# Side-chain replacements in a nanobody against an ArsR/SmtB transcription factor

The starting design is a 118-residue nanobody (VHH) that cannot be placed with confidence on its target, an ArsR/SmtB family transcription factor from Micrococcaceae.

Target sequence: MVSPIRIVQTWPQEVDMALSAFGNPARLEVLCFLHDHGPSYFGNILEGVGSSPSSLARTLKFLEQDLGVITGDVPLGERKGRAPRYSLNEDKVRKAINGLRTRLLD

Starting design: QVQLVESGGGLVQPGGSLRLSCAASGFLLNDAFMNWYRQVPGQGLEWVTSIDIIDDTEYADSVKGRFTVSRDNPKSTVSLQMNSLKPEDTGVYYCMAIDFFHNGPKHWGQGTQVTVSS

This is the structural model for those sequences.
Amino acid sequence: MVSPIRIVQTWPQEVDMALSAFGNPARLEVLCFLHDHGPSYFGNILEGVGSSPSSLARTLKFLEQDLGVITGDVPLGERKGRAPRYSLNEDKVRKAINGLRTRLLD
Amino acid sequence: QVQLVESGGGLVQPGGSLRLSCAASGFLLNDAFMNWYRQVPGQGLEWVTSIDIIDDTEYADSVKGRFTVSRDNPKSTVSLQMNSLKPEDTGVYYCMAIDFFHNGPKHWGQGTQVTVSS
Repeated sequence: MVSPIRIVQTWPQEVDMALSAFGNPARLEVLCFLHDHGPSYFGNILEGVGSSPSSLARTLKFLEQDLGVITGDVPLGERKGRAPRYSLNEDKVRKAINGLRTRLLD
Repeated sequence: QVQLVESGGGLVQPGGSLRLSCAASGFLLNDAFMNWYRQVPGQGLEWVTSIDIIDDTEYADSVKGRFTVSRDNPKSTVSLQMNSLKPEDTGVYYCMAIDFFHNGPKHWGQGTQVTVSS
């Protein structure tokens, strides 16, 4: 049997975002927390989720800096030791959900 | 009780180096966002650098590339390596800690003097 060349399937941007943001339970837990509680500081999120402090810090960094599905009320690069409150970026979350719906149902 | 004690300041020639240390007690260093500030003569208090709980760092433009912040959680210390020192770096350097909530009390050290002079 000849071993076939595997073609790596790429997803539309919105589907990739959805997989990255929603396909990880710790990430989804943070997103749900922010939906339920609104803009929140790190410590408030930490008390409401099951993650360790270092895991939560990495999760928040990824969701904000790599995906943009959350935002801080102090802009990146301008924090200078100040703490942001994190919020859902509802437009980005809606686009990710719509991407899944389109791919799966439309 | 929460305490921060800075050390390592002194007199140094321009172009020289110093390493400041901030010893923390009364809290777990890995539970806090750590900062260095300085009071430069004739100016207000200036933010210098920050290090978060996963060691991501941020630096003021005036020190970027010359200063390096680090922390050693087992030793409960935060360090500031200062290279290529300039006279404008002269001032009192303060370590400051903020807890996880970022709305909690800010804890300040007493400061350590750095003097850069020929």

All structures are computed, and each outcome describes a predicted interface that no experiment has tested.

Each design is made from, and compared with, the best so far, called the reference. Numbering runs sequentially along each chain, not by an antibody scheme. Residues belong to the binder unless marked as the target's.

## Design 1: N103D

N103 lies in CDR3, the third binding loop, and has no reliable contacts to go by. What happens when its amide becomes a carboxylate?

Prediction: The replacement is expected to enhance affinity, and this design becomes the reference. The nanobody takes up a defined position, with D103 grazing target Y41. So light a contact does not explain the gain.

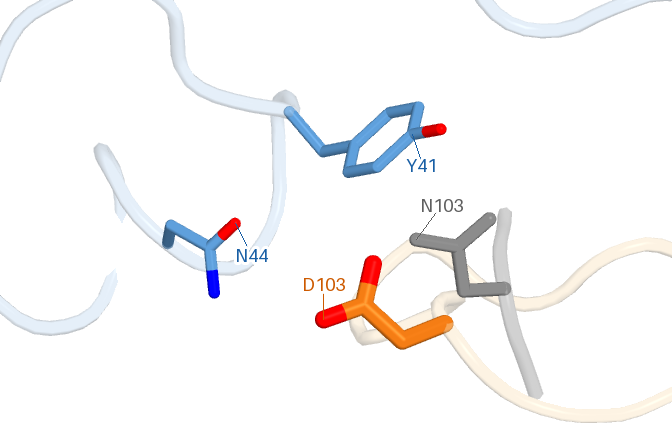
N103D near target Y41 and N44, with the old side chain gray, the new one orange and target residues blue. In every panel, a dashed line is a polar contact in that particular model; the discussion ignores those that don't recur across predictions.

## Design 2: I53Y

In CDR2, I53 rests against target F42, P53 and A57. How does tyrosine fare on this nonpolar patch?

Prediction: It is computed to be strongly unfavorable, and I53 stays. The nanobody loses its defined position, probably because the bulky ring fits poorly where a compact, branched side chain sat.

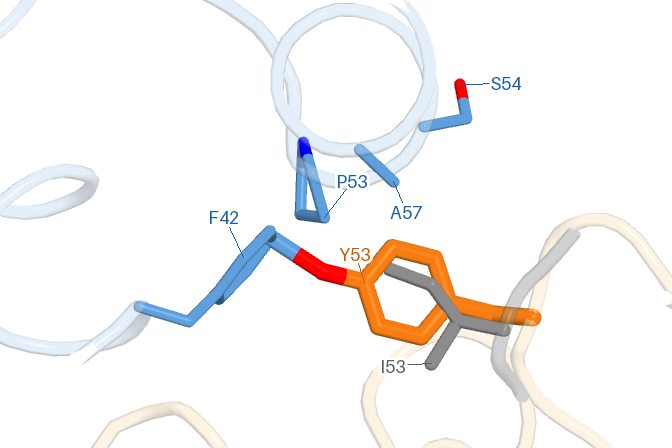
I53Y beside target F42, P53, S54 and A57.

## Design 3: F33H, D103W

F33 in CDR1 lies against target G81, while D103 brushes target Y41. What follows from histidine at 33 and tryptophan at 103?

Prediction: The pair is expected to reduce affinity sharply and is dropped. No reliable placement emerges. Trading the helpful aspartate for a large ring is a plausible cause, though histidine may contribute.

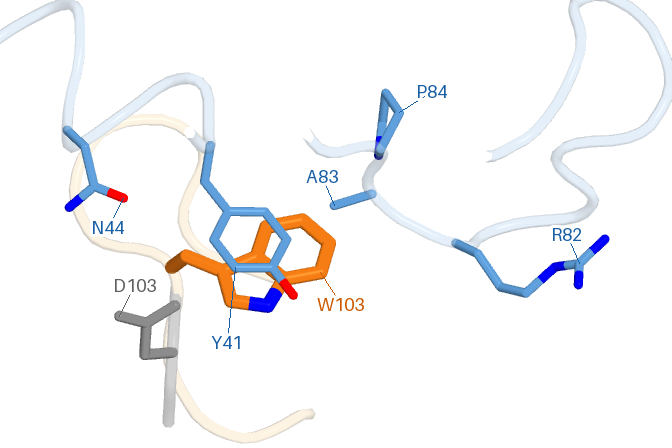
D103W laid onto the reference pose, near target Y41, N44 and R82.

## Design 4: I54Q

I54 in CDR2 sits along a target helix, against its S54, A57 and R58. Does glutamine suit this spot?

Prediction: This replacement is computed to be highly unfavorable, so I54 remains. The complex becomes uncertain. Isoleucine likely covers the helix's nonpolar atoms, including the stem of target R58, better than a flexible, polar side chain can.

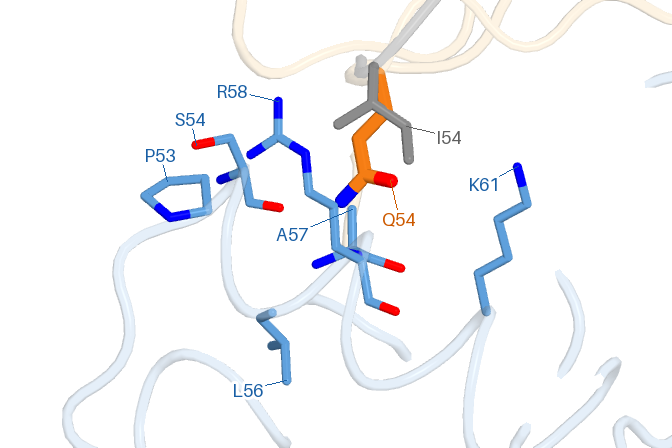
I54Q overlaid on the reference pose, beside target S54, A57 and R58.

## Design 5: N35A, I54M, M96Q, D103F

N35 in CDR1 grazes target G81, I54 meets the target helix, and D103 skims target Y41. M96 in CDR3 has no lasting partner. What does replacing all four do?

Prediction: The set is expected to reduce affinity greatly, leaving the reference unchanged. The nanobody cannot be placed reliably. Methionine keeps position 54 nonpolar, so shape may matter too, but the other replacements could equally be responsible.

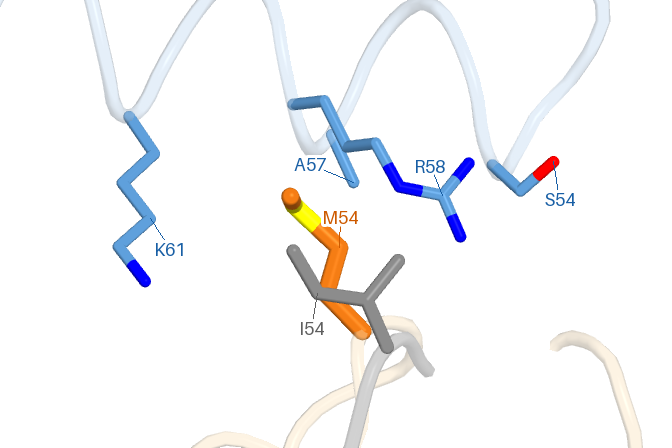
I54M laid onto the reference pose, with target S54, A57, R58 and K61.

## Design 6: L29F, I98L, F101G

L29 in CDR1 makes no consistent contact. In CDR3, I98 brushes target G81, and F101 leans on target G43 and E47. What comes of adding a ring at 29, shifting a branch at 98 and removing the side chain at 101?

Prediction: The combination is computed to be favorable, and all three replacements carry forward. L98 lightly meets target G81 and A83, G101 grazes target Y41 and A83, and F29 stays out of contact. Elsewhere, D31 gains target P53 while F33 loses target G81. Glycine may let CDR3 settle differently, although its effect is not isolated.

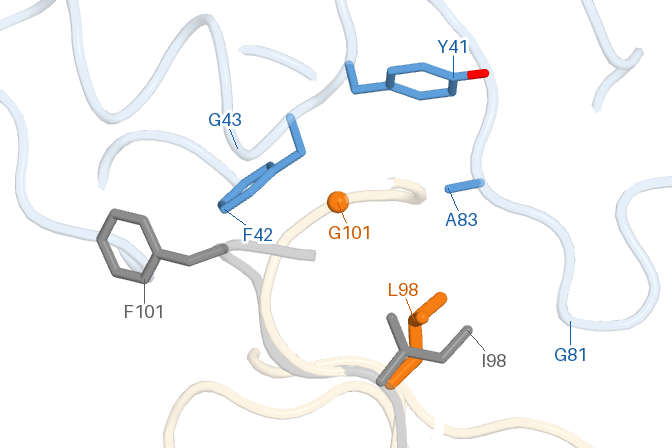
F101G and I98L near target Y41, G43, G81 and A83, with the old binder laid onto the new pose.

## Design 7: I53F, H102P, D103A

I53 now contacts target P53 and A57. In CDR3, H102 skims target A83 and D103 rests on target Y41. How do phenylalanine, proline and alanine compare?

Prediction: Together they are expected to reduce affinity markedly, and none is kept. The pose is no longer dependable. As with tyrosine, a ring at 53 may crowd the patch, while proline could also distort CDR3.

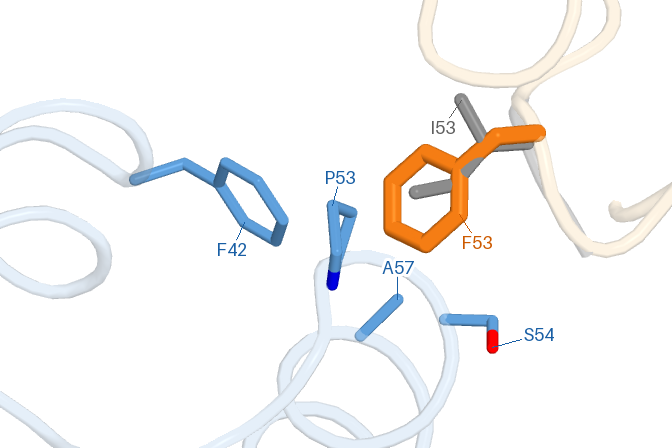
I53F overlaid on the reference pose, beside target F42, P53, S54 and A57.

## Design 8: D31E, N35D, I54S

D31 in CDR1 lies on target P53, N35 brushes target G81, and I54 spans target S54, A57 and R58. What is the effect of a longer acid at 31, a new acid at 35 and serine at 54?

Prediction: The result is computed to be strongly unfavorable, and the reference stands. No clear arrangement remains. Serine probably gives up nonpolar contact with the helix, though the acids may share the blame.

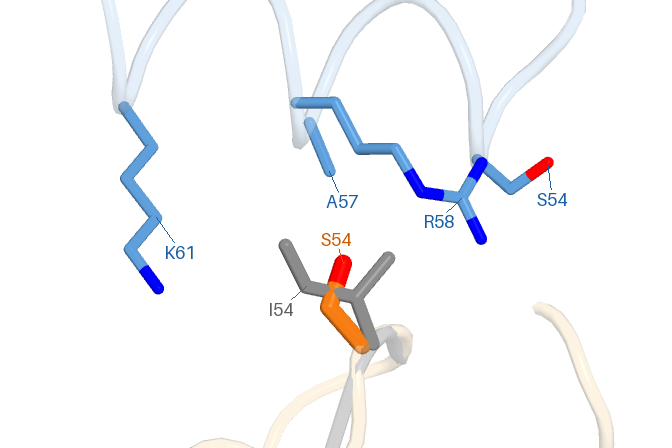
I54S laid onto the reference pose, near target S54, A57, R58 and K61.

## Design 9: E58T, F100W, H102V

E58 in CDR2 lies along a target loop, hydrogen-bonding to the backbone of target E78, R79 and K80. F100 in CDR3 covers target F42, L46 and P53, and H102 grazes target A83. What do threonine, tryptophan and valine bring?

Prediction: They are expected to reduce affinity substantially and are not retained. W100 keeps the old partners and adds a backbone hydrogen bond with target G43, which V102 also contacts. T58, however, loses the loop. That loss likely outweighs the gains, since a carboxylate is well suited to accepting hydrogen bonds from successive backbone NH groups.

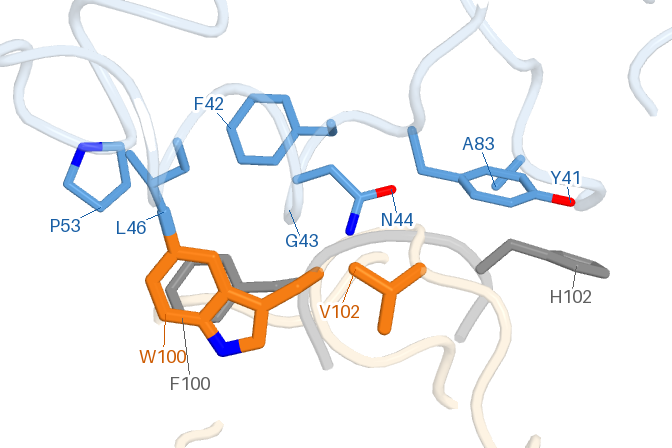
F100W and H102V among target F42, G43, L46, P53 and A83.

## Design 10: I53V

I53 sits against target P53 and A57. What difference does one carbon fewer make?

Prediction: Valine is computed to be unfavorable, though less so than tyrosine, and I53 stays. V53 only skims target F42, P53, S54 and A57. L98 settles onto target A83, but F100 loses target P53, and E58 loses its hydrogen bonds to target E78 and R79. Isoleucine seems to be the size this patch accommodates, with valine too short and rings too bulky.

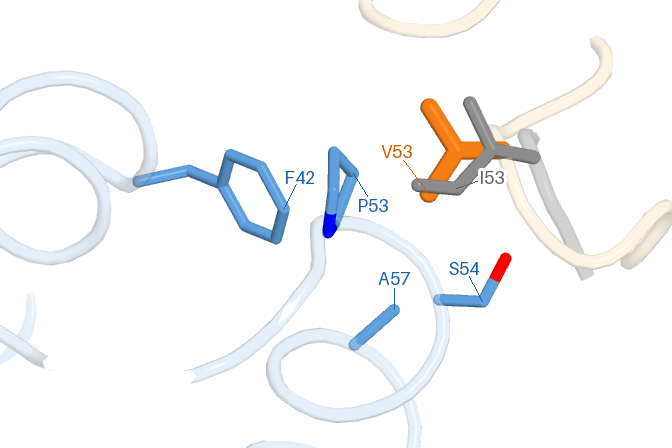
I53V next to target F42, P53, S54 and A57.

## Design 11: N35V, S50H, I54Y

S50 in CDR2 hydrogen-bonds to the backbone of target G81, which N35 lightly meets, and I54 lies on the target helix. How does the interface respond to valine at 35 and rings at 50 and 54?

Prediction: This design is expected to reduce affinity severely and is set aside. Its placement is unresolved. Either ring could crowd the interface, but their effects cannot be separated from valine's.

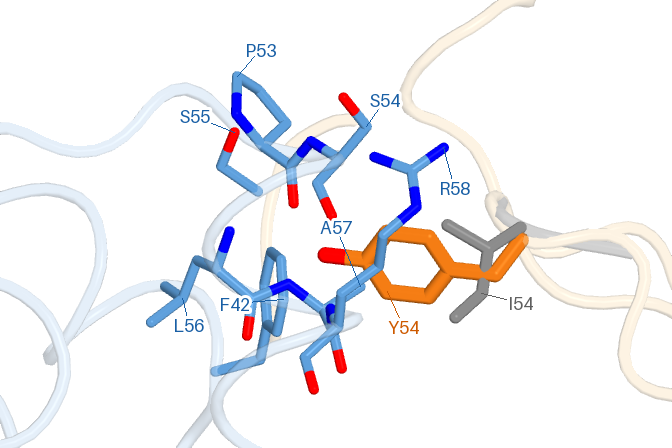
I54Y overlaid on the reference pose, near target P53, S54, A57 and R58.

## Design 12: D31S, N35Q, I53V

D31 and I53 share target P53, I53 also meets target A57, and N35 brushes target G81. What if 31 and 53 shrink while 35 lengthens?

Prediction: The trio is computed to be very unfavorable, so the reference holds. The nanobody has no trustworthy position. I53V alone costs less, which suggests that the CDR1 replacements add to the loss.

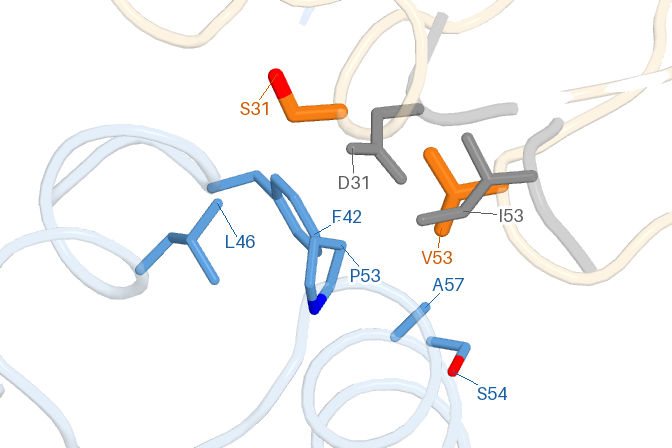
I53V and D31S with target F42, L46, P53, S54 and A57.

## Design 13: D31V, F100L, G101L, K106Q

D31 contacts target P53, F100 covers target F42, L46 and P53, and G101 skims target Y41 and A83. K106 in CDR3 has no stable partner. What do three aliphatic side chains and a glutamine change?

Prediction: They are expected to enhance affinity greatly, and all four enter the reference. The pose shifts, and V31 now covers target F42, L46 and P53. L100 meets target F42 and A83, with a hydrogen bond between its backbone and that of target G43. L101 grazes target G43, L46 and E47, and Q106 hydrogen-bonds to the backbone of target G81.

Elsewhere, F33 and N35 engage target K80, and L98 closes on target G81. Packing is lost between I54 and target A57, D56 and target K61, and E58 and target G77. Valine plausibly suits the nonpolar patch better than a charged aspartate, but no single replacement can be credited.

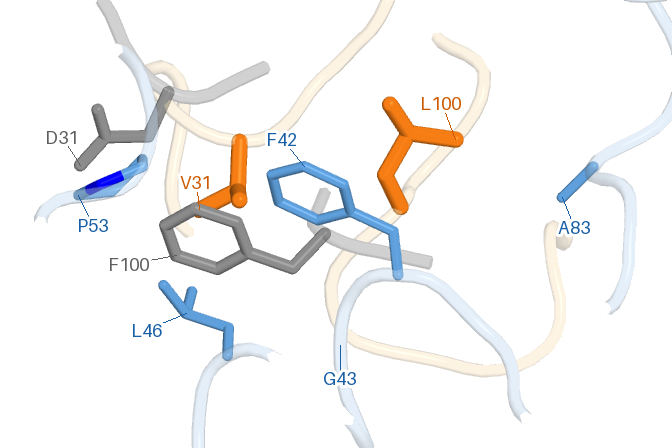
F100L and D31V beside target F42, G43, L46, P53 and A83.

## Design 14: N35V, D56A, D103S

N35 hydrogen-bonds to the backbone of target K80, D56 in CDR2 forms a salt bridge with target K61, and D103 rests on target Y41. How does the design fare without this amide and these two acids?

Prediction: The change is computed to be unfavorable and is not kept. V35 still touches target K80 without the hydrogen bond, S103 stays on target Y41, and A56 has no partner. The missing salt bridge and hydrogen bond are plausible causes.

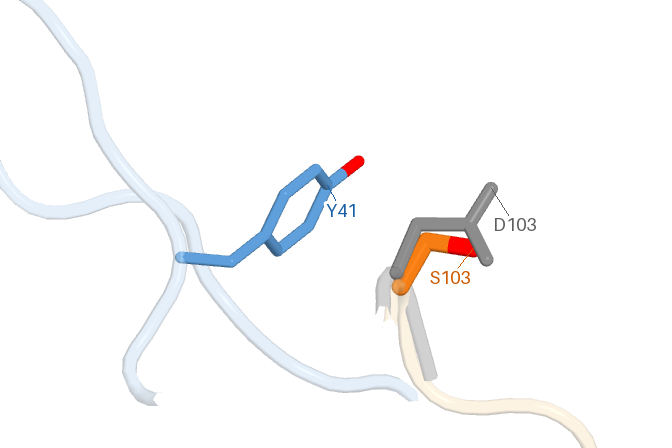
D103S next to target Y41.

## Design 15: I54T, L98F

I54 lies against target S54 and R58, and L98 against target G81 and R82. What happens with a smaller, more polar residue at 54 and a ring at 98?

Prediction: These replacements are expected to reduce affinity steeply, and both are discarded. The complex is poorly defined. Threonine may cover the helix less well, and phenylalanine may be too large beside the target loop.

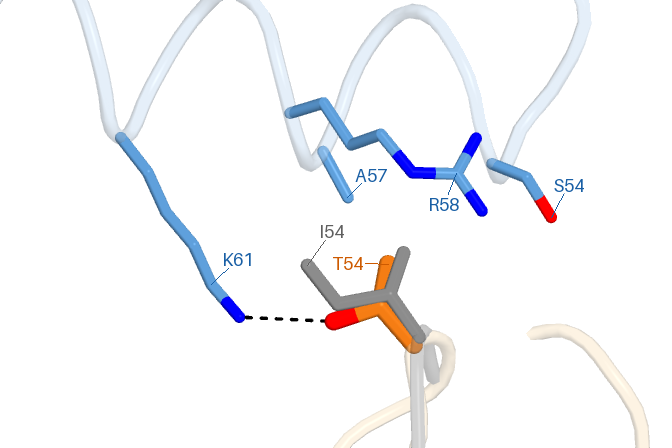
I54T near target S54, A57, R58 and K61.

## Design 16: L28I, F33N

In CDR1, L28 has no regular target contact, while F33 leans on target R79 and K80. What follows when they become isoleucine and asparagine?

Prediction: The pair is computed to be favorable and joins the reference. Neither new residue contacts the target consistently, and N35 loses its hydrogen bond to target K80. The contacts do not account for the improvement.

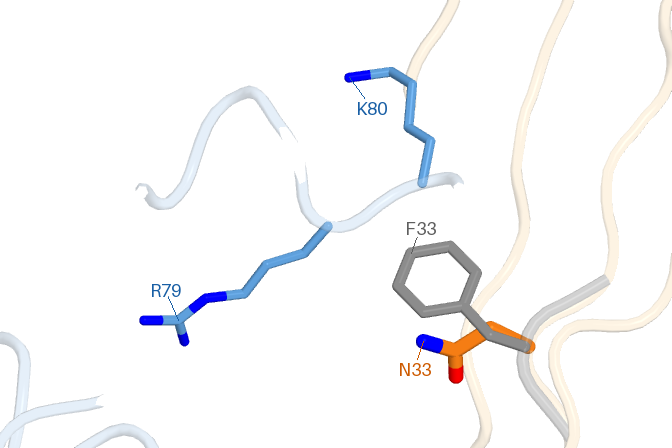
F33N beside target R79 and K80.

## Design 17: D56E, H102R, P105L

D56 pairs with target K61, H102 brushes target Y41, and P105 in CDR3 has no lasting partner. What do glutamate, arginine and leucine do here?

Prediction: The three are expected to enhance affinity and are carried forward. E56 keeps the salt bridge, while R102 and L105 make no stable contact. The longer acid may reach the lysine more easily, or losing proline may relax CDR3, but neither effect is isolated.

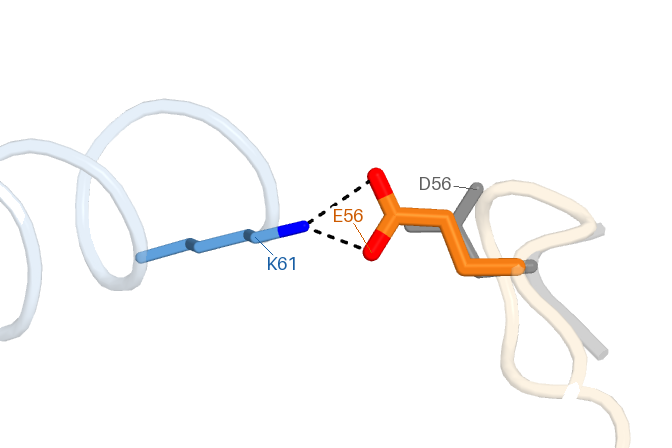
D56E with target K61.

## Design 18: I54K, L98M, D103G

I54 contacts target S54 and R58, L98 contacts target G81 and R82, and D103 lies on target Y41. How do lysine, methionine and glycine serve in their places?

Prediction: This set is computed to be strongly unfavorable, and the reference is retained. The nanobody's position becomes uncertain. Lysine would bring a positive charge near target R58, a likely penalty, and glycine removes the side chain that met target Y41.

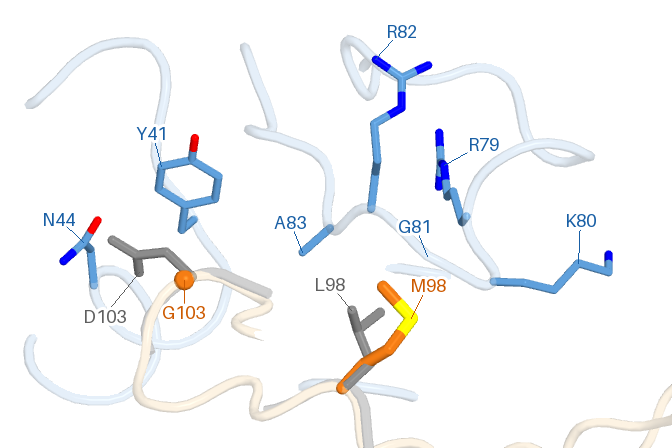
L98M and D103G laid onto the reference pose, near target Y41, G81 and R82.

## The resulting nanobody

Design 17 is the best overall and is expected to enhance affinity greatly over the start, with a confidently predicted interface. It carries L28I, L29F, D31V, F33N, D56E, I98L, F100L, F101L, H102R, N103D, P105L and K106Q.

Final design: QVQLVESGGGLVQPGGSLRLSCAASGFIFNVANMNWYRQVPGQGLEWVTSIDIIDETEYADSVKGRFTVSRDNPKSTVSLQMNSLKPEDTGVYYCMALDLLRDGLQHWGQGTQVTVSS

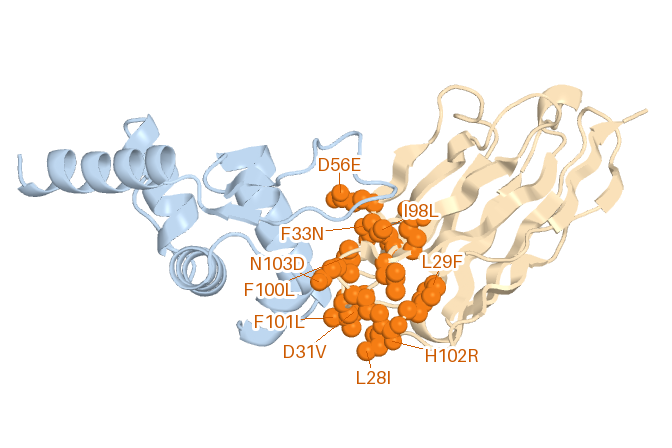
The final complex, with the target pale blue, the binder pale orange and side chains that differ from the start as orange spheres.

## What this target wants from a binder

On the target's helices, the predictions favor aliphatic side chains of moderate size. V31, I53 and L100 gather around target F42, with V31 and I53 also covering target P53, and I54 lies on target S54 and R58. The two isoleucines have the clearest support, because each is tested by single replacement.

Around this core, the predictions favor acids: E56 pairs with target K61, E58 pairs with target K80, and D103 rests on target Y41. Along the target loop, framework W47 meets target K80, L98 covers target G81 and R82, and Q106 hydrogen-bonds to the backbone of target G81. Of these, only D103 is tested alone.

The predictions argue against rings or a shorter side chain at 53, and against polar residues at 54, where every design without isoleucine fares far worse. More tentatively, they discourage removing the acids at 56, 58 and 103. An added contact is not enough by itself: the backbone hydrogen bond from position 100 to target G43 accompanies both a large predicted gain and a large predicted loss.